# Antibody Fv variants against a CopC domain-containing protein

The target is a CopC domain-containing protein from Burkholderiaceae.

Target sequence: MSSPAKVRILFDGPLEPSFTTLTVTDASGKRVNVDKASVDPQQPAVVSVALPPLVAGHYTVHWAAVASDGHRTHGDYSFDVK

Starting Fv, numbered sequentially along each chain: VH: QVQLVQSGAEVKKPGASVKVSCKASGYTFTLYVMNWVRQAPGQGLEWMGWIAPSDGKTNYAQKVQGRVTMTADTSTSTAYMDLRSLRSDDTAVYYCARLQVLGGIIWFDVWGQGTTVTVSS VL: DIVMTQTPLSLSVTPGQPASISCKSSQSVEDDNGDAYLYWYLQKPGQPPQLLIYKASNRASGVPDRFSGSGSGTDFTLKISRVEAEDVGIYYCMQVLTLRFTFGQGTKVEIK

Modelled complex:
């Protein structure tokens, strides 16, 4: 795929923004997202993080979410550029 | 450089209140939860509560619920902890501590220098 | 709030010998996925607390491999395989499962 401008994850309920994280790493484990992830107050179940233009390679998205009710979830997934 | 600078020592009588300040610098104040932790003489650490400066949301330890108010002034990057109805066992050093959250890992990465509060009759 | 209980409250250790600290919680500090939200801190003399172990068994960056954490549910242990002079201080377990954090009482480690 081409280099995405951001990563965006939709959850099944609203999040605690201060305790929810979303990072992207390259194949060497180096973090490539510039700023901390954000939650738009008008879309409280969505977290996103901006990405710079990415070189061709394998990338891993790492996320850890805290829901408004205190529940914790975490996971990762991968994508390839070009 | 990230710094947390606290207000000076306080001596209070039982029944009074104390308000400790914590001025943050070197980072974006609204992106990090601020915690308050105290340590009585010869005792361990006791977590008191946190405030999220971005929206003012707080959470307090059960032991101090009802006696503590934590606030944040985003225009001065300063957090405050107001403890009311003081008792002699509130004598402690009070610390502010910044909470780092990364990849589901939560820890206190920066601490203030501490504010000694002495409660005596 | 979850009560965290450490034993012993004080240790005096000959340099080079092992040390072991127990931390027990009043209720499980694991989430539904089995991840333990149990952390260990070291407060060296005159310094703020520093993170040693996160999620029961993971060493923080720069922490020597002589430190190890283990345990699950309500019972956790921090071990130091060989105590060195720089390891002196107060060790705390801490739960962060709930967003109302709690510390153990602390275990003071000294060299004899």

Every structure and binding outcome here is a prediction drawn from a modelled interface, not a measurement.

## CDR-L3 and the surrounding loops

Round 1. What does light L99D, in CDR-L3, do to the starting design?

Prediction: The modelled interface deteriorates sharply. Light Leu99 rests against target Phe19, whereas the aspartate variant cannot be placed reliably on the target. A likely reason is the cost of burying a charge against an aromatic ring. The starting design remains the parent, the best so far and the basis for the next round.

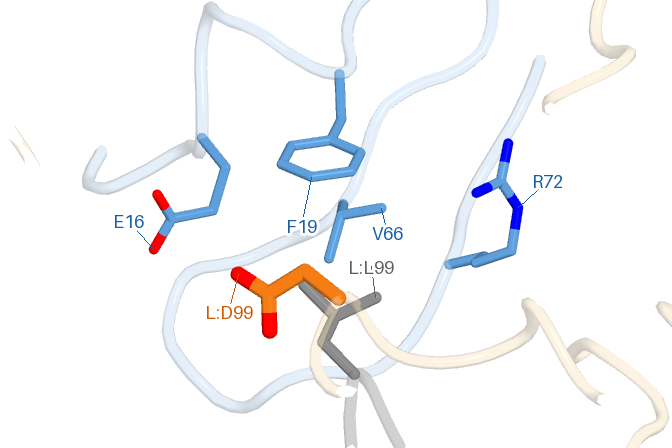
Light L99D with target Glu16, Phe19, Val66 and Arg72; in close-ups the old side chain is gray, the new one orange and the target's residues blue. Here and below, any dashes link polar atoms that lie close in one sampled model; the text goes by what most predictions agree on, which may be fewer bonds.

Round 2. How does heavy I106L, in CDR-H3, compare with the parent?

Prediction: It ranks about the same. Isoleucine only grazes target Phe19 and Arg72, while leucine, the same size but branched farther out, settles against both. The closer fit brings no clear advantage, so the mutation is not kept.

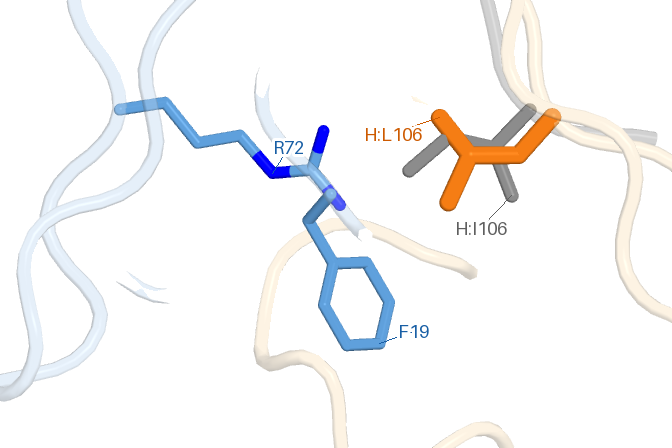
Heavy I106L beside target Phe19 and Arg72.

Round 3. What happens with light L99V?

Prediction: Predicted binding is reduced, and the parent stays. The variant has no dependable bound structure to inspect. Valine is hydrophobic but shorter than leucine, which suggests that this position needs reach as well as a nonpolar surface to meet target Phe19.

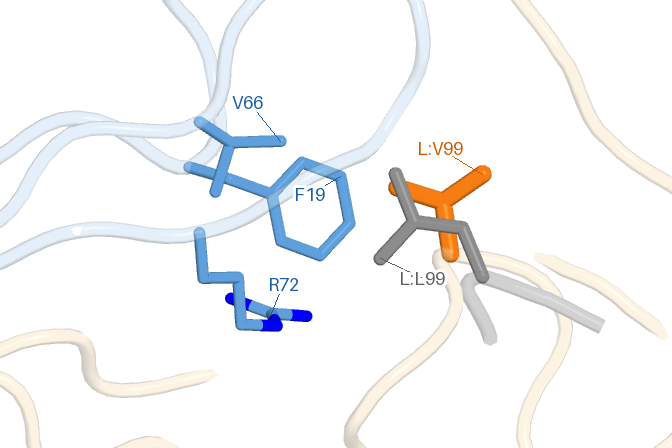
Light L99V with target Phe19, Val66 and Arg72.

Round 4. What is the effect of heavy Y32E, in CDR-H1?

Prediction: Predicted binding is essentially unchanged. Tyrosine lies against target Lys36, and glutamate forms a salt bridge with it instead. Charges give up favorable interactions with water when they pair, which may explain the even trade. The parent keeps tyrosine.

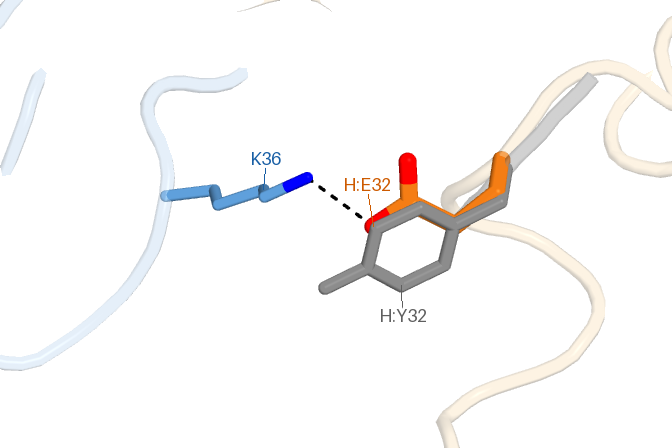
Heavy Y32E next to target Lys36.

Round 5. Where does light Y37L, in CDR-L1, rank?

Prediction: It comes out about level with the parent and is not adopted. Leucine packs against target Arg72 as tyrosine does, so that contact seems not to need a ring. Heavy Leu31 gains a backbone hydrogen bond to target Lys36, and light Asn33 bonds to the backbone of target Arg72, without shifting the outcome.

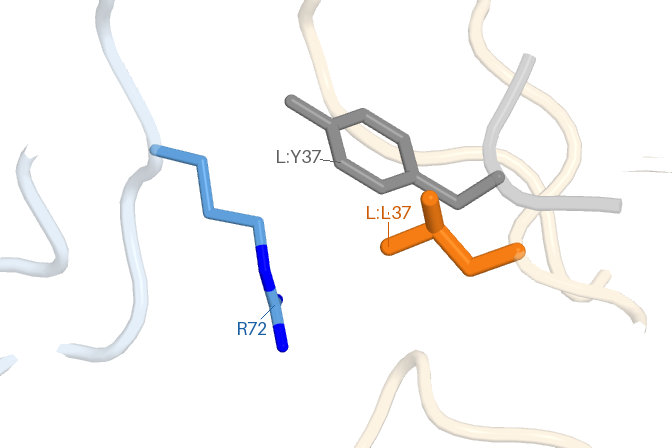
Light Y37L alongside target Arg72.

## The CDR3 loops and the target's strands

Round 6. How does heavy G103I + light L97Y, spanning both CDR3 loops, fare?

Prediction: The modelled interface holds steady, and neither mutation is kept. Heavy Gly103 makes a backbone hydrogen bond to target Thr21; isoleucine instead lies across target Thr21, His62 and Trp63. Light Tyr97 loses leucine's backbone hydrogen bond to target Arg72 and only skims that residue and target Gly70. A gain and a loss may cancel, but the pair cannot establish this.

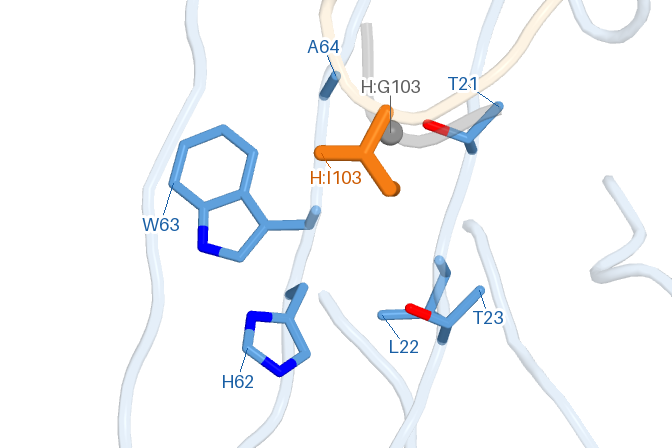
Heavy G103I among target Thr21, His62, Trp63 and Ala64.

Round 7. What does light L97H do?

Prediction: The variant is about as likely to bind as the parent, by the model. Histidine preserves the backbone hydrogen bond to target Arg72, and light Phe101 comes into contact with target Phe19. The extra packing makes no evident difference, and the parent stands.

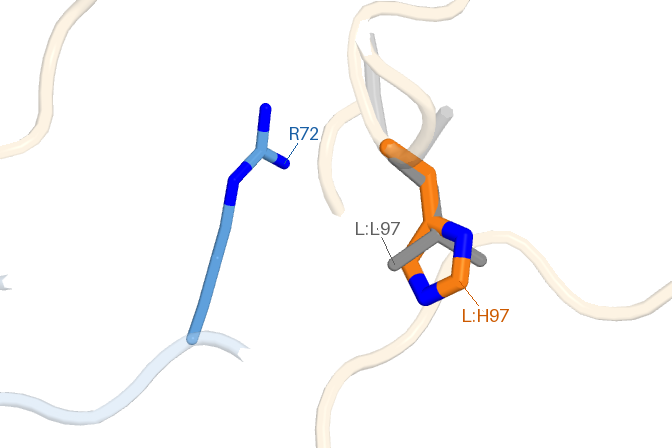
Light L97H near target Arg72.

Round 8. What follows from heavy V101I, in CDR-H3?

Prediction: The ranking hardly moves, so valine stays. Isoleucine, one carbon larger, meets target Thr21 and Phe19 just as valine does. Heavy Leu31 gains a backbone hydrogen bond to target Lys36 while heavy Gly103 loses its own to target Thr21, plausibly an even exchange.

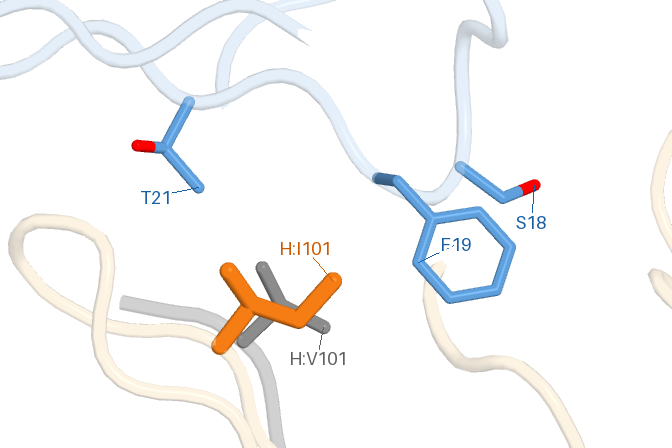
Heavy V101I with target Ser18, Phe19 and Thr21.

Round 9. And what of light L97Q?

Prediction: Predicted binding is about unchanged, as is the ranking, and leucine is retained. Glutamine also keeps the backbone hydrogen bond to target Arg72. A main-chain interaction probably explains why leucine, histidine and glutamine serve alike, although its loss in the tyrosine-containing pair suggests limits.

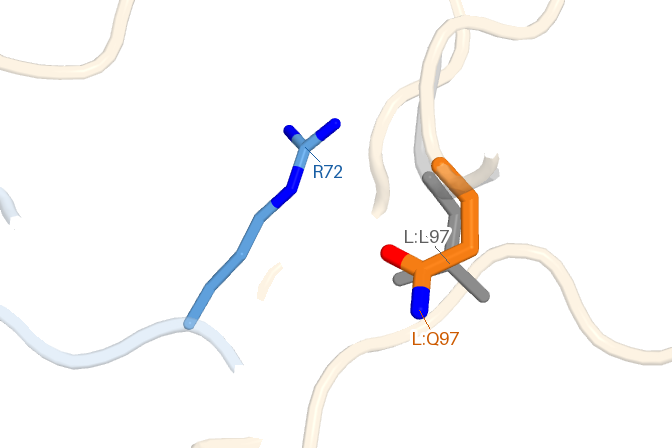
Light L97Q beside target Arg72.

## CDR-L1 and the heavy-chain loops

Round 10. How does light N33Q, in CDR-L1, compare?

Prediction: The modelled interface improves. Asparagine is at the edge of contact with target Arg72 and His74. Glutamine packs against target His74 and hydrogen-bonds to its backbone, apparently because an extra methylene brings the amide within reach. Heavy Gly103 loses its backbone bond to target Thr21, yet this variant becomes the parent.

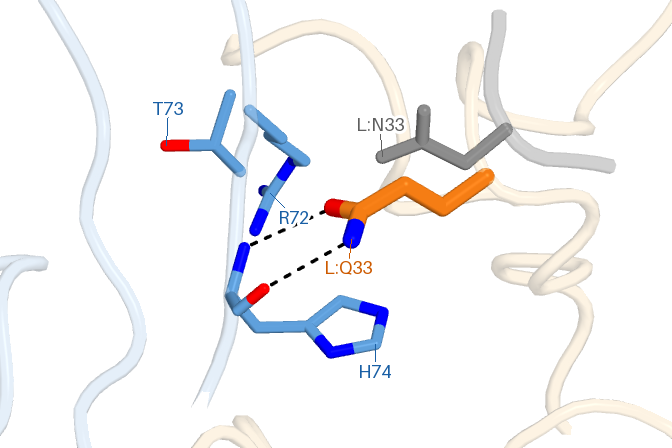
Light N33Q along target Arg72, Thr73 and His74.

Round 11. What comes of heavy V33W + light D32S, in CDR-H1 and CDR-L1?

Prediction: The pair is predicted to diminish binding greatly and is discarded. In the parent, heavy Val33 contacts target Phe19 and light Asp32 contacts target His71; the variant yields no trustworthy binding arrangement. Tryptophan may crowd the space around target Phe19, or serine may give up useful packing, but neither effect is isolated.

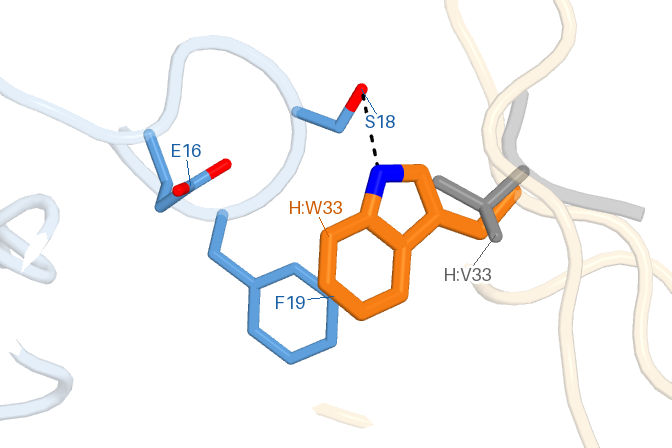
Heavy V33W with target Glu16, Ser18 and Phe19.

Round 12. What does heavy G104D + I106W do in CDR-H3?

Prediction: Predicted binding is improved, and both mutations join the parent. The old residues make only glancing contact. Heavy Asp104 now forms a backbone hydrogen bond to target Arg72 and leans on target His74, while heavy Trp106 spans target Phe19, Val66 and Arg72. A broad indole suits both nonpolar side chains and the flat face of arginine, though the credit belongs to the pair.

Nearby, light Leu99 gains contact with target Val66. Heavy Val101 stops packing against target Phe19 and Thr21, as does light Asp32 against target His71.

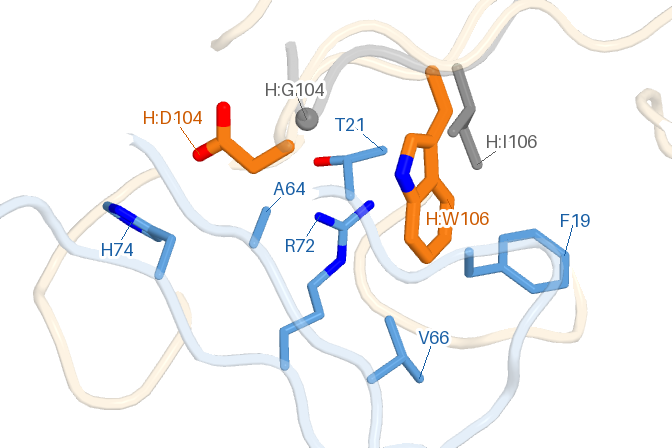
Heavy G104D + I106W among target Phe19, Thr21, Ala64, Val66, Arg72 and His74.

Round 13. Where does heavy V33L + light D31N, in CDR-H1 and CDR-L1, rank?

Prediction: It ranks worse than the parent and is dropped. Heavy Leu33 reaches target Ser18 as well as Phe19. Light Asn31 hydrogen-bonds to the backbone of target Arg72, where aspartate only brushes target His74. Light Gln33, Asp35 and Leu99 add packing with target Thr73, His74 and Glu16, respectively, but light Leu97 loses its backbone bond to target Arg72. With so much gained, the contacts do not readily explain the decline.

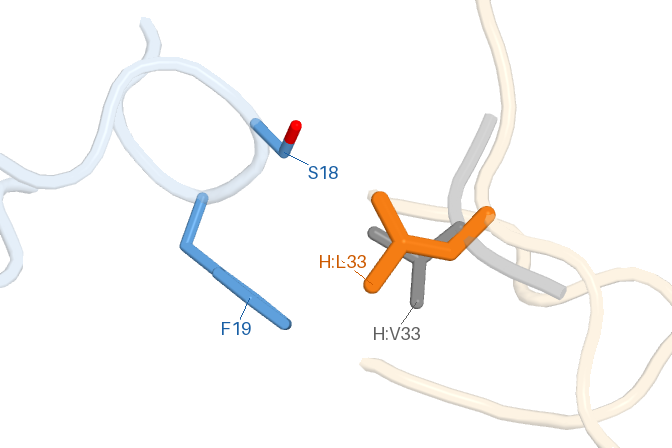
Heavy V33L next to target Ser18 and Phe19.

## CDR-H2 and CDR-H3

Round 14. What is the effect of heavy W50L, in CDR-H2?

Prediction: The variant is less likely to bind, by the model. Tryptophan presses against target Phe19, which leucine scarcely reaches, and light Leu99 loses its contact with target Val66. The large ring seems to help enclose target Phe19, and the parent keeps it.

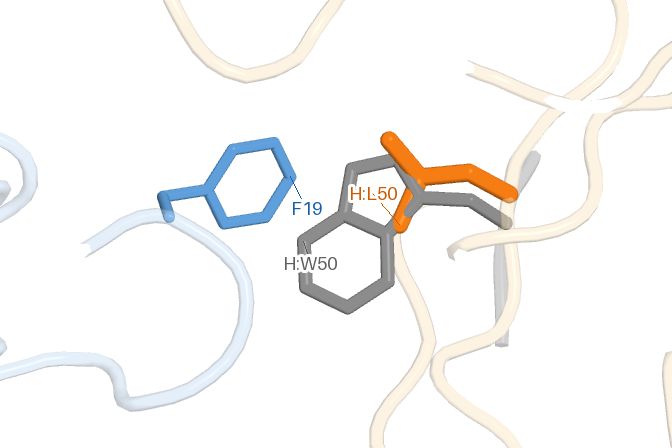
Heavy W50L beside target Phe19.

Round 15. How does heavy G103Y fare?

Prediction: This mutation is predicted to boost binding and is carried forward. In this parent, glycine makes only faint contact with target Thr21 and Ala64. Tyrosine restores the backbone hydrogen bond to target Thr21, covers target His62, Trp63, Ala64 and His74, and hydrogen-bonds to that last histidine. A flat ring with a polar tip appears well matched to this partly polar strand surface.

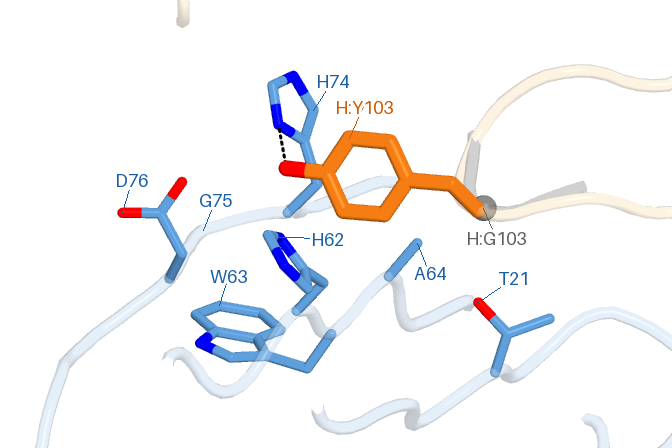
Heavy G103Y with target Thr21, His62, Trp63, Ala64 and His74.

Round 16. What happens with heavy K57H + Y103I, in CDR-H2 and CDR-H3?

Prediction: The modelled interface deteriorates, so the parent stands. Heavy Lys57 packs and forms a salt bridge with target Glu16, which the shorter, mostly neutral histidine hardly meets. Heavy Ile103 keeps the backbone bond to target Thr21 and contact with target His62, but gives up tyrosine's other interactions. Light Leu97 also loses its backbone bond to target Arg72. Either mutation, or both, could be responsible.

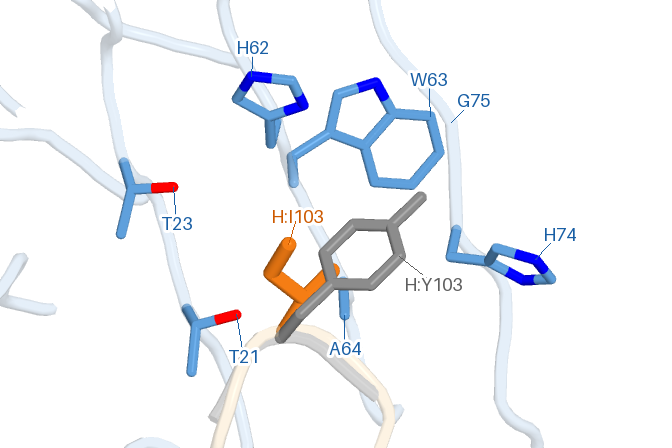
Heavy Y103I among target Thr21, His62, Trp63, Ala64 and His74.

Round 17. What does heavy V101N do?

Prediction: Predicted binding is greatly reduced, and the mutation is rejected. Valine sits loosely by target Ser18, Phe19 and Thr21. Asparagine packs against target Thr21 and hydrogen-bonds to target Lys36, which heavy Tyr32 now contacts too. However, heavy Tyr103 loses contact with target Ala64, heavy Asp104 loses its backbone bond to target Arg72, and light Leu99 leaves target Gly70. The new polar interaction may pull CDR-H3 out of a more favorable position.

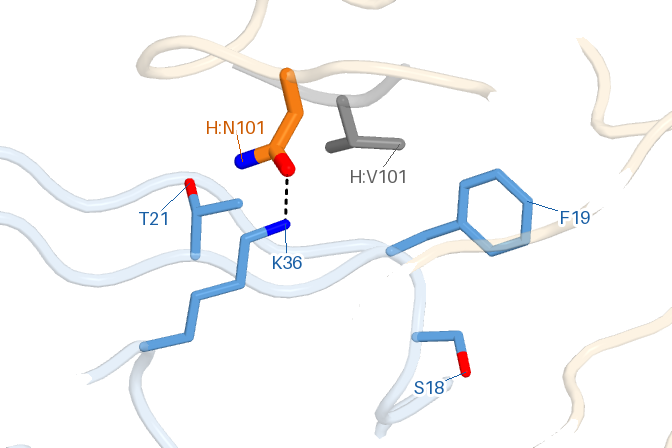
Heavy V101N with target Ser18, Phe19, Thr21 and Lys36.

## The whole interface

Which design ranks best overall?

The round 15 variant does, carrying heavy G103Y + G104D + I106W and light N33Q. It ranks far better than the start, and its interface is predicted with moderate confidence.

Final Fv: VH: QVQLVQSGAEVKKPGASVKVSCKASGYTFTLYVMNWVRQAPGQGLEWMGWIAPSDGKTNYAQKVQGRVTMTADTSTSTAYMDLRSLRSDDTAVYYCARLQVLYDIWWFDVWGQGTTVTVSS VL: DIVMTQTPLSLSVTPGQPASISCKSSQSVEDDQGDAYLYWYLQKPGQPPQLLIYKASNRASGVPDRFSGSGSGTDFTLKISRVEAEDVGIYYCMQVLTLRFTFGQGTKVEIK

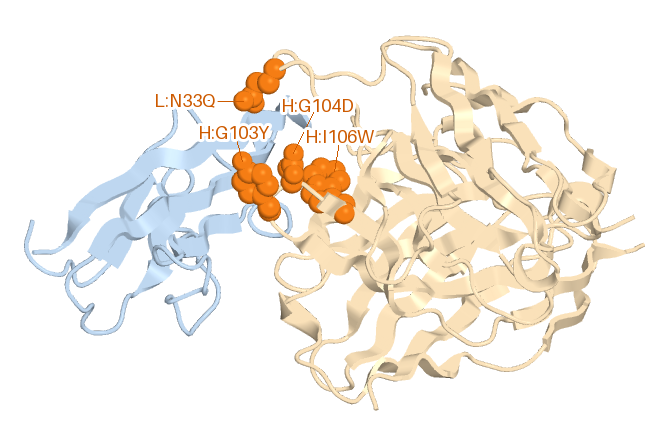
The whole final complex, with the target pale blue, the binder pale orange and the side chains that differ from the start as orange spheres.

What does this target want from a binder?

The predictions favor a hydrophobic enclosure for target Phe19, built from heavy Val33, Trp50, Leu99 and Trp106 and light Leu99. Size appears to matter: leucine is preferred to valine at light 99, and tryptophan to leucine at heavy 50. Beside this cluster, heavy Lys57 offers a long, positive side chain to target Glu16.

Along the target's strands, they favor tyrosine at heavy 103 and the longer amide of glutamine at light 33, both engaging target His74, as does light Asp35. Heavy Asp104 and Trp106, supported only as a pair, meet target Arg72 alongside light Tyr37 and the backbones of light Val96 and Leu97. Heavy 32, light 37 and light 97 tolerate the single mutations tried.

The predictions argue against aspartate at light 99 and asparagine at heavy 101. Enlarging heavy Val33 and replacing heavy Lys57 also look unfavorable, though both appear only in paired mutations. Added contacts alone are a poor guide, especially when backbone hydrogen bonds to target Arg72 are lost in exchange.